Designing a minibinder for cyclic pyranopterin monophosphate synthase

An arginine extends its long, positively charged side chain from a helix of cyclic pyranopterin monophosphate synthase, the target here. Greasy residues follow it along the helix, and a beta strand runs alongside. The binder is a 63-residue miniprotein that lays two helices across this surface. All the structures and outcomes described here are computed, and none has been measured.

Target sequence: MPPRLTHLDDHGACRMVDVGGKEPTARRAVATAVVRMASETLGLIRSGDAAKGDVLSAARLAGVMAAKKTADLIPLCHPLGLDAVQVDFHFQEPDALTIEACASVHARTGVEMEAMTAAAISALTVYDMVKAVDRGVVIEHVRLEAKSGGRSGDWRRDHAD

Starting binder: NRYGKTREERFLEDYEEAIEFLEEQEEREKENDGNEEARKIIERQLKILKEEYKSMKEFWAKQ

Predicted structure:
């Protein structure tokens, strides 16, 4: 059977997906964003104290809030009562910051968009916090790394391409 | 209202909102006798946010 877009009704109008017949299950998703910058800018992020260099604190907060607000931002996403959200950072020397966002829920639909939105808004917050000293910052990607649960099963980014 | 609040006050309020959000999730997970992995994630993130919140409050209190 051919795949179909799930956010359209029979008249082509947008609507939220009807998941009322599915059982709630444990669902988890991991997304990343990579923020590329001058090596000096990355050093400023690493060396900052809470007062000056709270770039990571602001980005973490923004990511957590974005996950909470995903249904407000992405019109066709179901509102979800998230079980957990986590935003972490990995310094990729000499010139990149990797943001890792993980979300989980016990729900009838997946949580990929919450993880993706958290990574994306966290990355934009890094940009905003450093743009005065580095105009060349680039968000190189925002992507799903893994998901688990639901009837479609597990998926993980592990192909070379 | 937002006109009467400093940038610092708004930032601290956002921390309080994020902490309350995760505390609600923590309570829900305890009631569900549920996903231990989710509980560990919530507890870790709450600890980090509370530490960041405390540090930021102390900084702005000295300004």
């Amino acid at each position: 059977m051919p795949p179909r877009l799930t956010h359209l009704d029979d008249h082509g109008a947008c609507r939220m997906v009807d998941v009322g017949g599915k059982e709630p299950t444990a669902r988890r998703a991991v997304a990343t964003a990579v923020v590329r910058m001058a090596s000096e800018t990355l050093g400023l992020i690493r060396s900052g104290d809470a007062a000056k260099g709270d770039v990571l604190s602001a980005a973490r907060l923004a990511g957590v809030m974005a996950a909470k607000k995903t249904a407000d931002l992405i019109p066709l996403c179901h509102p979800l009562g998230l079980d957990a959200v986590q935003v972490d950072f990995h310094f990729q020397e000499p010139d990149a910051l990797t943001i890792e966002a993980c979300a989980s829920v016990h729900a009838r639909t997946g949580v990929e968009m919450e993880a993706m939105t958290a990574a994306a808004i966290s990355a934009l917050t890094v940009y905003d916090m450093v743009k005065a000293v580095d105009r060349g910052v680039v968000i190189e990607h925002v992507r799903l790394e893994a998901k688990s649960g639901g009837r479609s099963g597990d998926w993980r980014r592990d192909h070379a391409d | 209202n937002r006109y009467g609040k400093t940038r610092e006050e708004r930032f601290l309020e956002d921390y309080e909102e994020a902490i309350e959000f995760l505390e609600e999730q923590e309570e829900r997970e305890k009631e569900n006798d549920g996903n231990e992995e989710a509980r560990k994630i919530i507890e870790r993130q709450l600890k980090i946010l509370k530490e960041e919140y405390k540090s930021m409050k102390e900084f702005w209190a000295k300004q």

Each round makes substitutions in the binder and compares the result with the parent sequence, the best design up to that point.

Round 1. F11Y, D14E, E52R and F59L are made together. In the first helix, Phe11 rests on target Ala58 and Leu61, and Asp14 on Leu61. In the second, Glu52 touches target Ser57 and forms a salt bridge with Arg60, while Phe59 meets Ala51. Predicted affinity is lower, and the parent stays. The variant cannot be placed reliably. An arginine facing target Arg60 would turn attraction into repulsion, though any of the four changes could contribute.

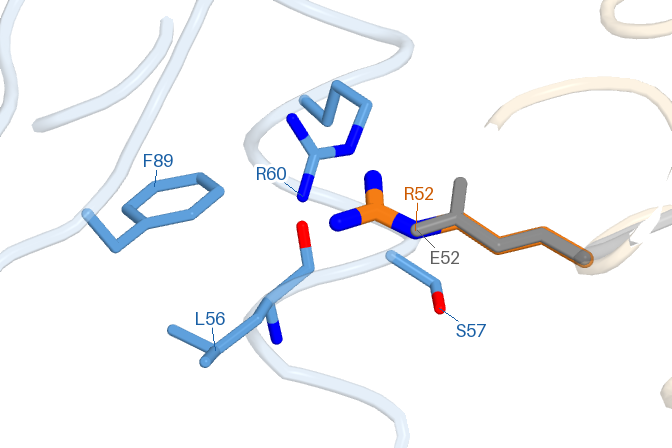
E52R near target Ser57 and Arg60, with the old side chain in gray, the new one in orange and target residues in blue. Here and below, any dashes link polar atoms that lie close in one sampled model; the text follows the consensus of the predictions, so the two can differ.

Round 2. I42W and F59V alter the second helix, where Ile42 lies against target Asp83 and Ala84, and Phe59 against Ala51. The pair is predicted to weaken binding and is dropped. No dependable binding mode emerges. Tryptophan may be too bulky beside the strand, or valine too short to replace the ring.

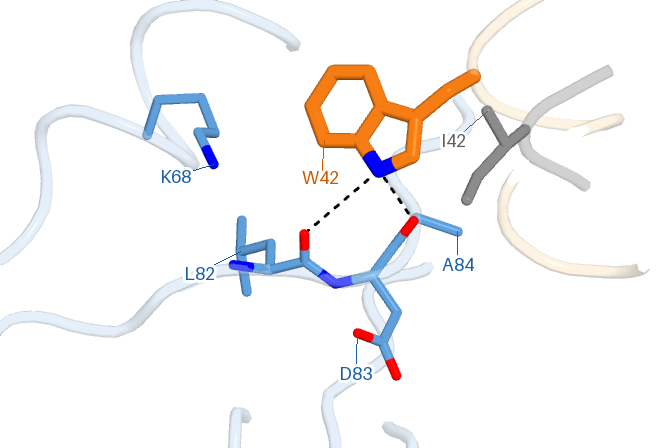
I42W with target Leu82, Asp83 and Ala84.

Round 3. E52Q alone swaps an acid for an amide at the position that touches target Ser57 and pairs with Arg60. Predicted affinity falls, so Glu52 stays. The variant's placement is uncertain. Glutamine has nearly the shape of glutamate but no charge, which suggests that the salt bridge itself matters.

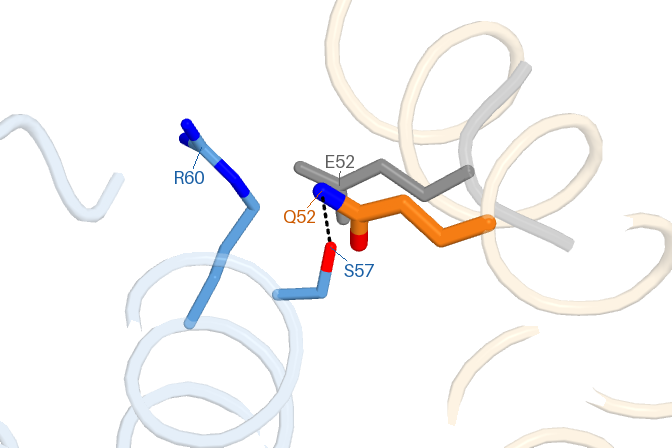
E52Q beside target Ser57 and Arg60.

Round 4. Q25Y puts an aromatic ring in the first helix, where Gln25 lies against target Leu82 and Asp83. This is predicted to weaken binding, and the parent is retained. There is no trustworthy complex to inspect, but a rigid ring may fit less readily than flexible glutamine where the target's loop enters the strand.

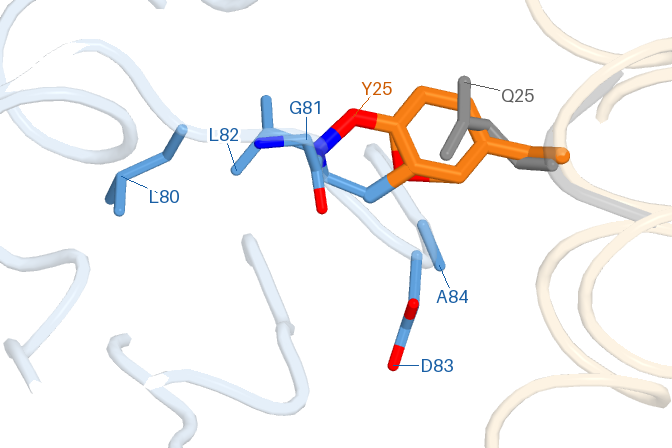
Q25Y near target Gly81, Leu82 and Asp83.

Round 5. A18F and I41Y add a ring to each helix. Ala18 only grazes target Leu61, Val64 and Met65, while Ile41 sits on Ala84 and Gln86. Predicted affinity is lower, and neither is kept. The variant finds no convincing position. Crowding is plausible, since a light contact need not mean there is room for a ring.

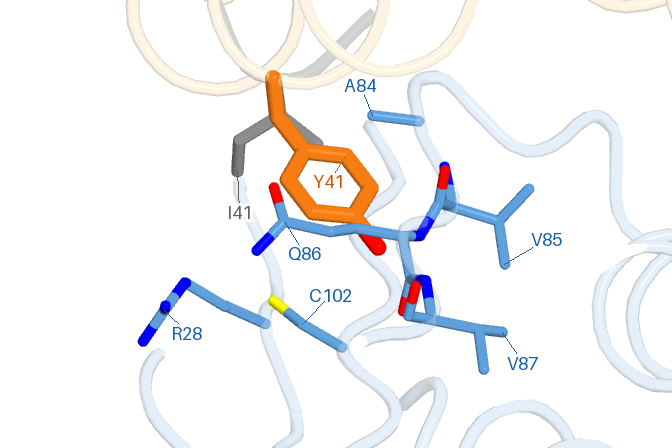
I41Y with target Ala84, Val85 and Gln86.

Round 6. F21W and I42Q replace Phe21, which contacts target Lys68 and Leu82, and Ile42, which contacts Asp83 and Ala84. Together they are predicted to strengthen binding, and the variant becomes the parent. Trp21 keeps the old partners and also reaches target Val64 and Val85, spanning helix and strand. Gln42 still touches Ala84 and hydrogen bonds to the backbone of Asp83 and Val85, although binder Gln25 leaves Asp83. Broader nonpolar cover and polar partners for the strand's backbone could both help.

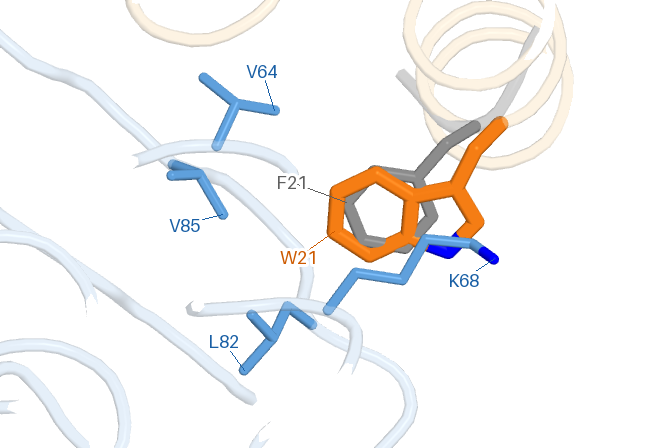
F21W among target Val64, Lys68, Leu82 and Val85.

Round 7. R7K and A18T affect Arg7, which forms a salt bridge with target Asp128, and Ala18, now resting on Met65. Predicted affinity is about the same, so the parent stands. Lys7 has no lasting partner, while Thr18 meets target Leu61 and Val64 and binder Asp14 gains Met65. Binder Glu17 loses Met65 and its salt bridge with Lys68, and Trp21 loses Val64. The gains and losses may cancel.

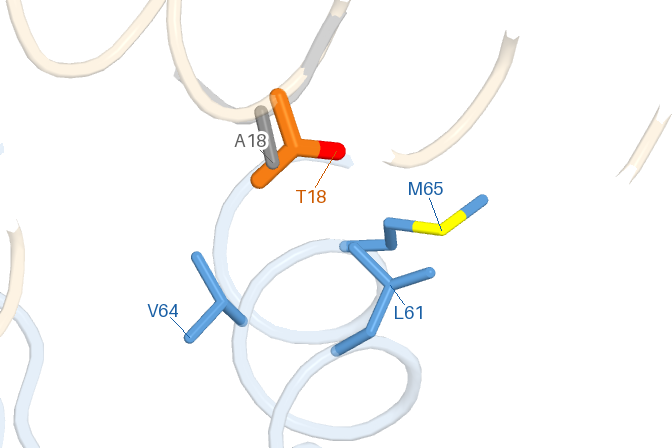
A18T facing target Leu61, Val64 and Met65.

Round 8. W21L and E52G shrink two side chains. Trp21 covers target Val64, Lys68, Leu82 and Val85, and Glu52 lies along Ser57 and Arg60, pairing with the latter's charge. The change is predicted to weaken binding and is discarded. The variant has no reliable placement. Leucine offers less surface, and glycine both removes the acid and tends to loosen a helix, so either could be responsible.

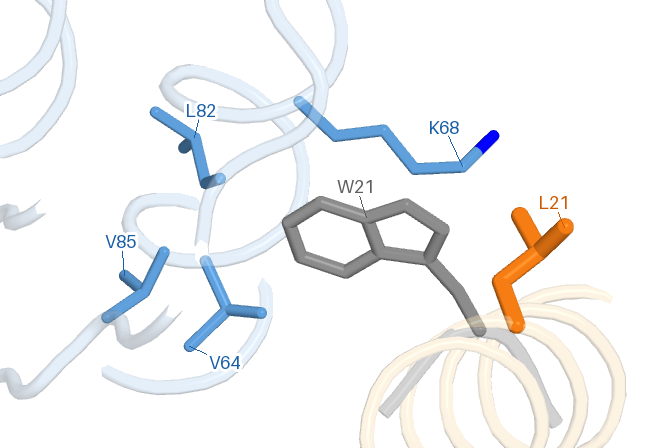
W21L with target Val64, Lys68, Leu82 and Val85.

Round 9. G34I adds a branched side chain to the loop between the binder's helices, where Gly34 has no persistent contact with the target. Predicted affinity hardly moves, and the parent is unchanged. Ile34 finds no steady partner either, which probably explains the indifference.

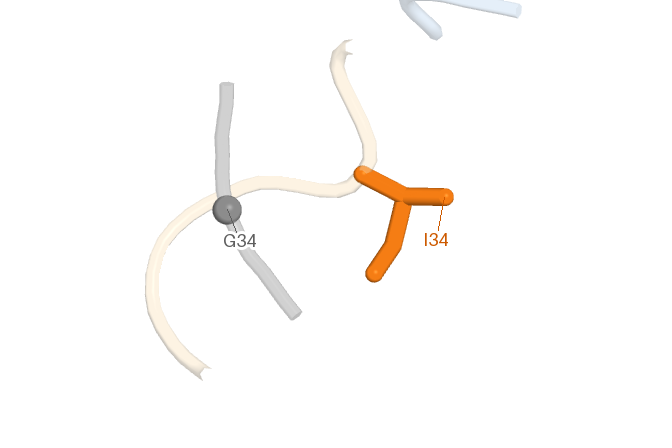
G34I, with no target residue near enough to be drawn.

Round 10. R44K and Q45T change neighbors in the second helix. Arg44 forms a salt bridge with target Asp88, and Gln45 touches Gln86 and hydrogen bonds to the backbone of Val87. Predicted affinity is much higher, and both enter the parent. Thr45 packs against target Val85 and hydrogen bonds to its backbone, Lys44 merely brushes Gln86, and binder Leu49 gains Val64. Shorter side chains may let the helix settle closer, outweighing the lost salt bridge, but their separate effects are unknown.

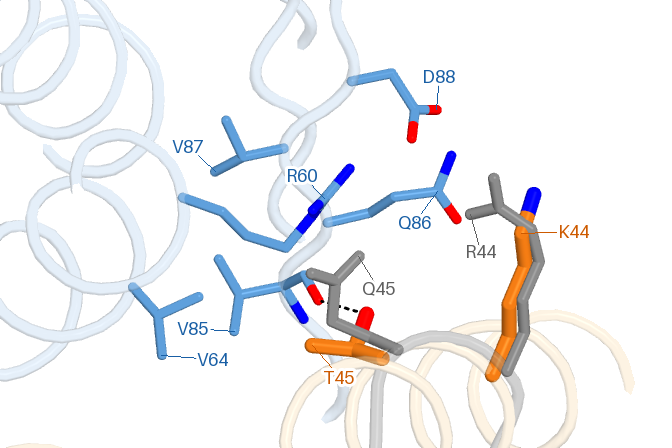
R44K and Q45T beside target Val85, Gln86, Val87 and Asp88.

Round 11. D14M replaces an aspartate in the first helix that scarcely reaches target Leu61 and Met65. It is predicted to strengthen binding and is carried forward. Met14 lies against both residues, though binder Thr45 loses its packing with Val85. A flexible, nonpolar side chain probably suits this greasy patch better than a short, charged one that prefers water.

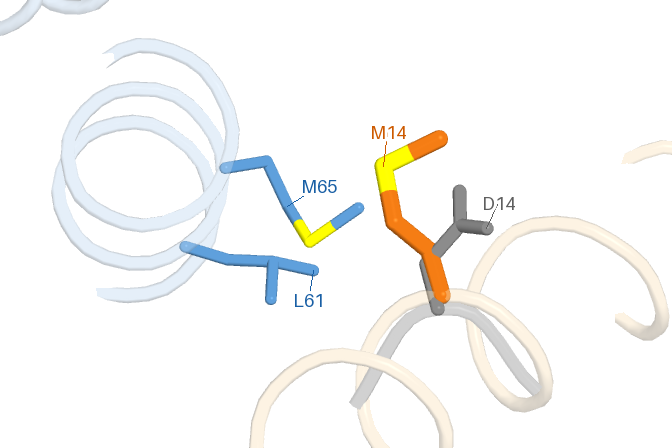
D14M against target Leu61 and Met65.

Round 12. A18V and L49V enlarge Ala18, which touches target Met65, and shorten Leu49, which touches Arg60 and Val64. Predicted affinity is essentially level, so neither is adopted. Val18 adds target Leu61 and Val64, while Val49 only skims Arg60. Hydrogen bonds from binder Gln25 to the Leu82 backbone and from Glu52 to Ser57 disappear. Packing gained on one helix seems to be offset elsewhere.

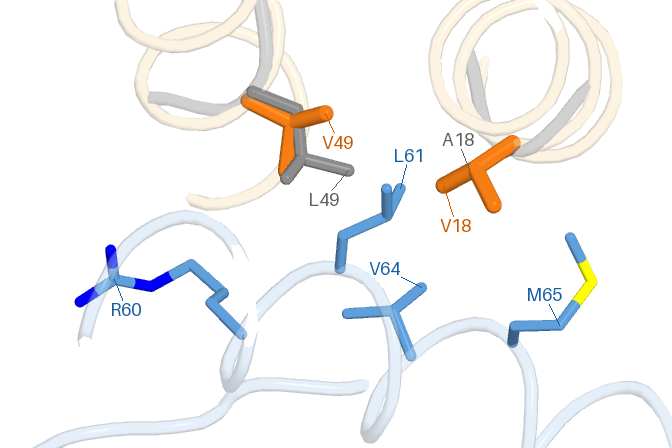
A18V and L49V with target Arg60, Leu61, Val64 and Met65.

Round 13. M14F, Y15R, E17N and E52K all face the target's helix. Met14 covers target Leu61 and Met65, and Tyr15 touches Leu61 and hydrogen bonds to the Ser57 backbone. Glu17 meets Met65 and pairs with Lys68, while Glu52 hydrogen bonds to Ser57 and pairs with Arg60. Predicted affinity is far lower, and the set is rejected. No credible complex results. Removing two acids and adding two bases likely sits badly with this positively charged stretch, although no single substitution can be blamed.

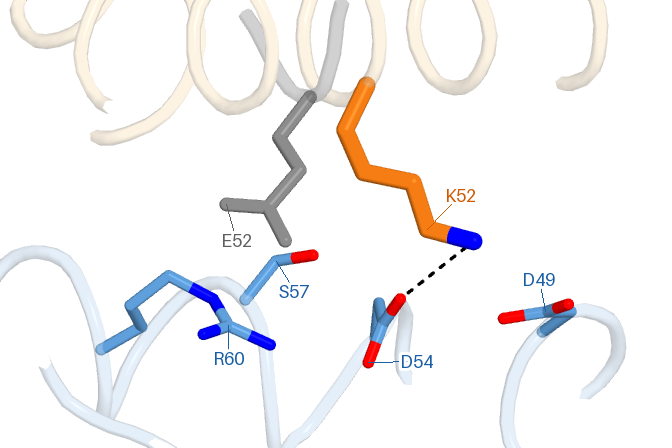
E52K near target Ser57 and Arg60.

Round 14. E29L and M56A replace Glu29, which presses its negative charge close to target Asp83, and Met56, which lightly touches Asp54 and Ser57. The pair is predicted to strengthen binding and joins the parent. Leu29 keeps the Asp83 contact, and Ala56 has no steady partner. Binder Arg28 gains a salt bridge with Asp83 and hydrogen bonds to the Gly81 and Leu82 backbone, as Gln25 gives up its bond to Leu82. Relief of charge repulsion is a likely reason, though E29L is not tested alone.

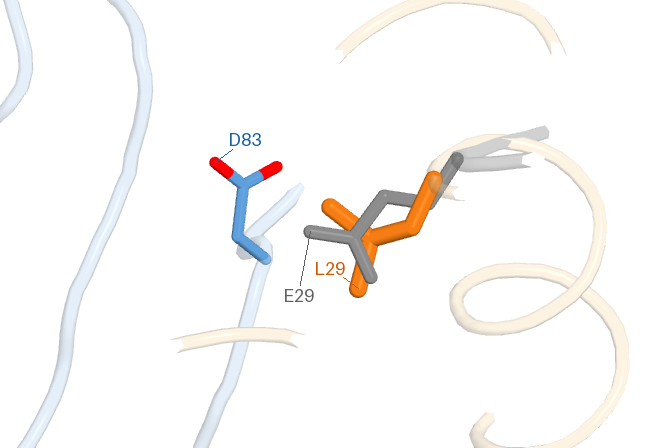
E29L next to target Asp83.

Round 15. A38I and L49Y add bulk to the second helix. Ala38 is just within reach of target Asp83, Ala84 and Ser104, and Leu49 rests on Arg60 and Val64. Predicted affinity drops, and the parent stays. Ile38 meets Asp83, while Tyr49 adds Leu61 and a hydrogen bond to the Arg60 backbone. However, binder Ile41 and Gln42 lose Ala84, and Gln42 loses its bond to the Val85 backbone. The larger side chains may prop the helix away from the strand.

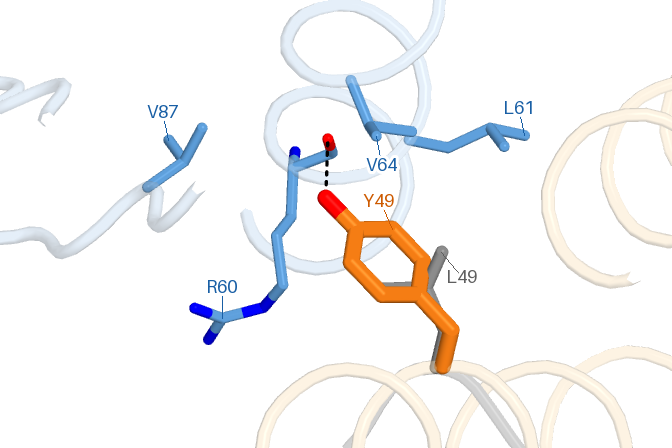
L49Y among target Arg60, Leu61 and Val64.

Round 16. Y15F removes the hydroxyl from Tyr15, which in this parent simply lies against target Leu61. Predicted affinity is much the same, and tyrosine is retained. Phe15 keeps that contact, while binder Arg28 loses its bond to the Gly81 backbone. The hydroxyl appears to add little here.

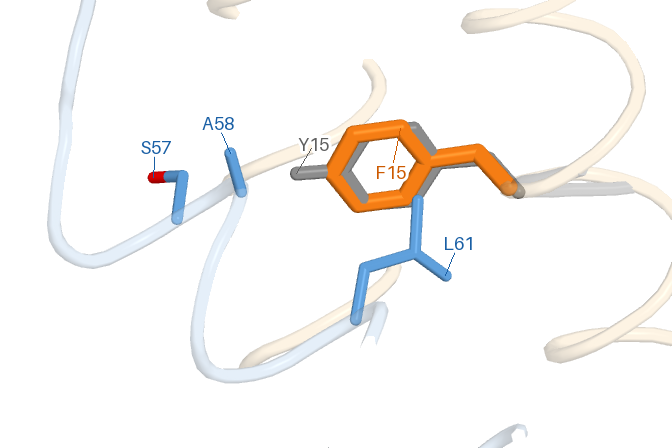
Y15F with target Ser57, Ala58 and Leu61.

Round 17. R2Y, F11H, G34I and A38G arrive together. Arg2 and Gly34, both in loops, have no lasting target contact. Phe11 rests on target Ala58 and Leu61, and Ala38 grazes Asp83, Ala84 and Ser104. Predicted affinity is higher, and all four pass into the parent. Tyr2 has no steady partner, His11 just brushes Leu61 and Gly38 skims Ala84 and Ser104, but Ile34 now reaches target His106. Binder Asn35 gains a hydrogen bond to Ser104, Ile41 gains Val85 and Lys44 gains Gln86. Binder Leu22 leaves Val64, and Arg28 and Gln42 lose their backbone bonds to Gly81 and Val85, respectively. Since G34I alone makes little difference in round 9, its contact may depend on other changes, perhaps Gly38 letting the loop approach.

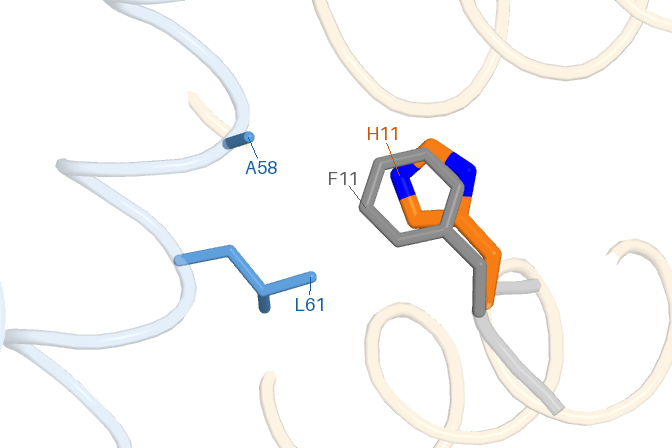
F11H near target Ala58 and Leu61.

Round 18. K5L replaces a lysine in the binder's opening loop that has no steady contact with the target. It is predicted to weaken binding sharply and is not kept. The variant cannot be positioned with confidence, and the interface contacts do not explain why.

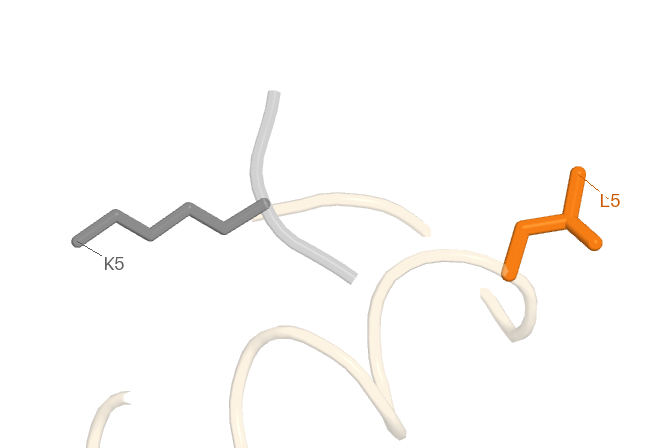
K5L, with no target residue close enough to be shown.

The best design is the parent from round 17, carrying R2Y, F11H, D14M, F21W, E29L, G34I, A38G, I42Q, R44K, Q45T and M56A. Its interface is modelled with confidence, and its predicted affinity is far higher than that of the starting binder.

Final binder: NYYGKTREERHLEMYEEAIEWLEEQEERLKENDINEEGRKIQEKTLKILKEEYKSAKEFWAKQ

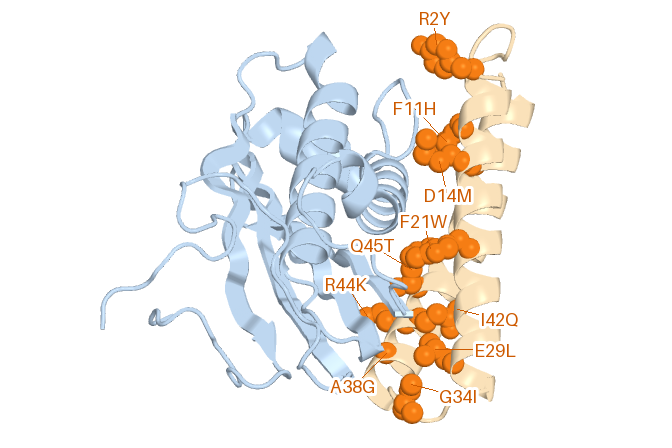
The final complex, with the target in pale blue, the binder in pale orange and side chains that differ from the start as orange spheres.

Along the target's helix, the predictions favor nonpolar packing flanked by acids. Binder Met14, a ring at 15 and a small residue at 18 cover target Leu61 and Met65. Trp21 spans Val64, Lys68, Leu82 and Val85, and Ile48 and Leu49 lie along Arg60. Binder Glu17 pairs with Lys68 and Glu52 with Arg60. Every variant lacking Glu52 has lower predicted affinity.

Along the strand, they favor a close approach, with binder Ile41 and Gln42 on target Ala84, Thr45 bonding to the Val85 backbone and Lys44 pairing with Asp88. Target Asp83 is met by a positive Arg28 and an uncharged Leu29, while the binder's Ile34 and Asn35 reach His106 and Ser104. Most of these preferences come from combined substitutions, so individual credit is uncertain.

The predictions argue against a positive charge facing target Arg60, an acid at binder position 14 or beside target Asp83, and tyrosine at 25. Added bulk at 38, 41, 42 or 49 is also suspect, though only tried in combinations. Even a residue away from the interface, such as binder Lys5, may not be free to change.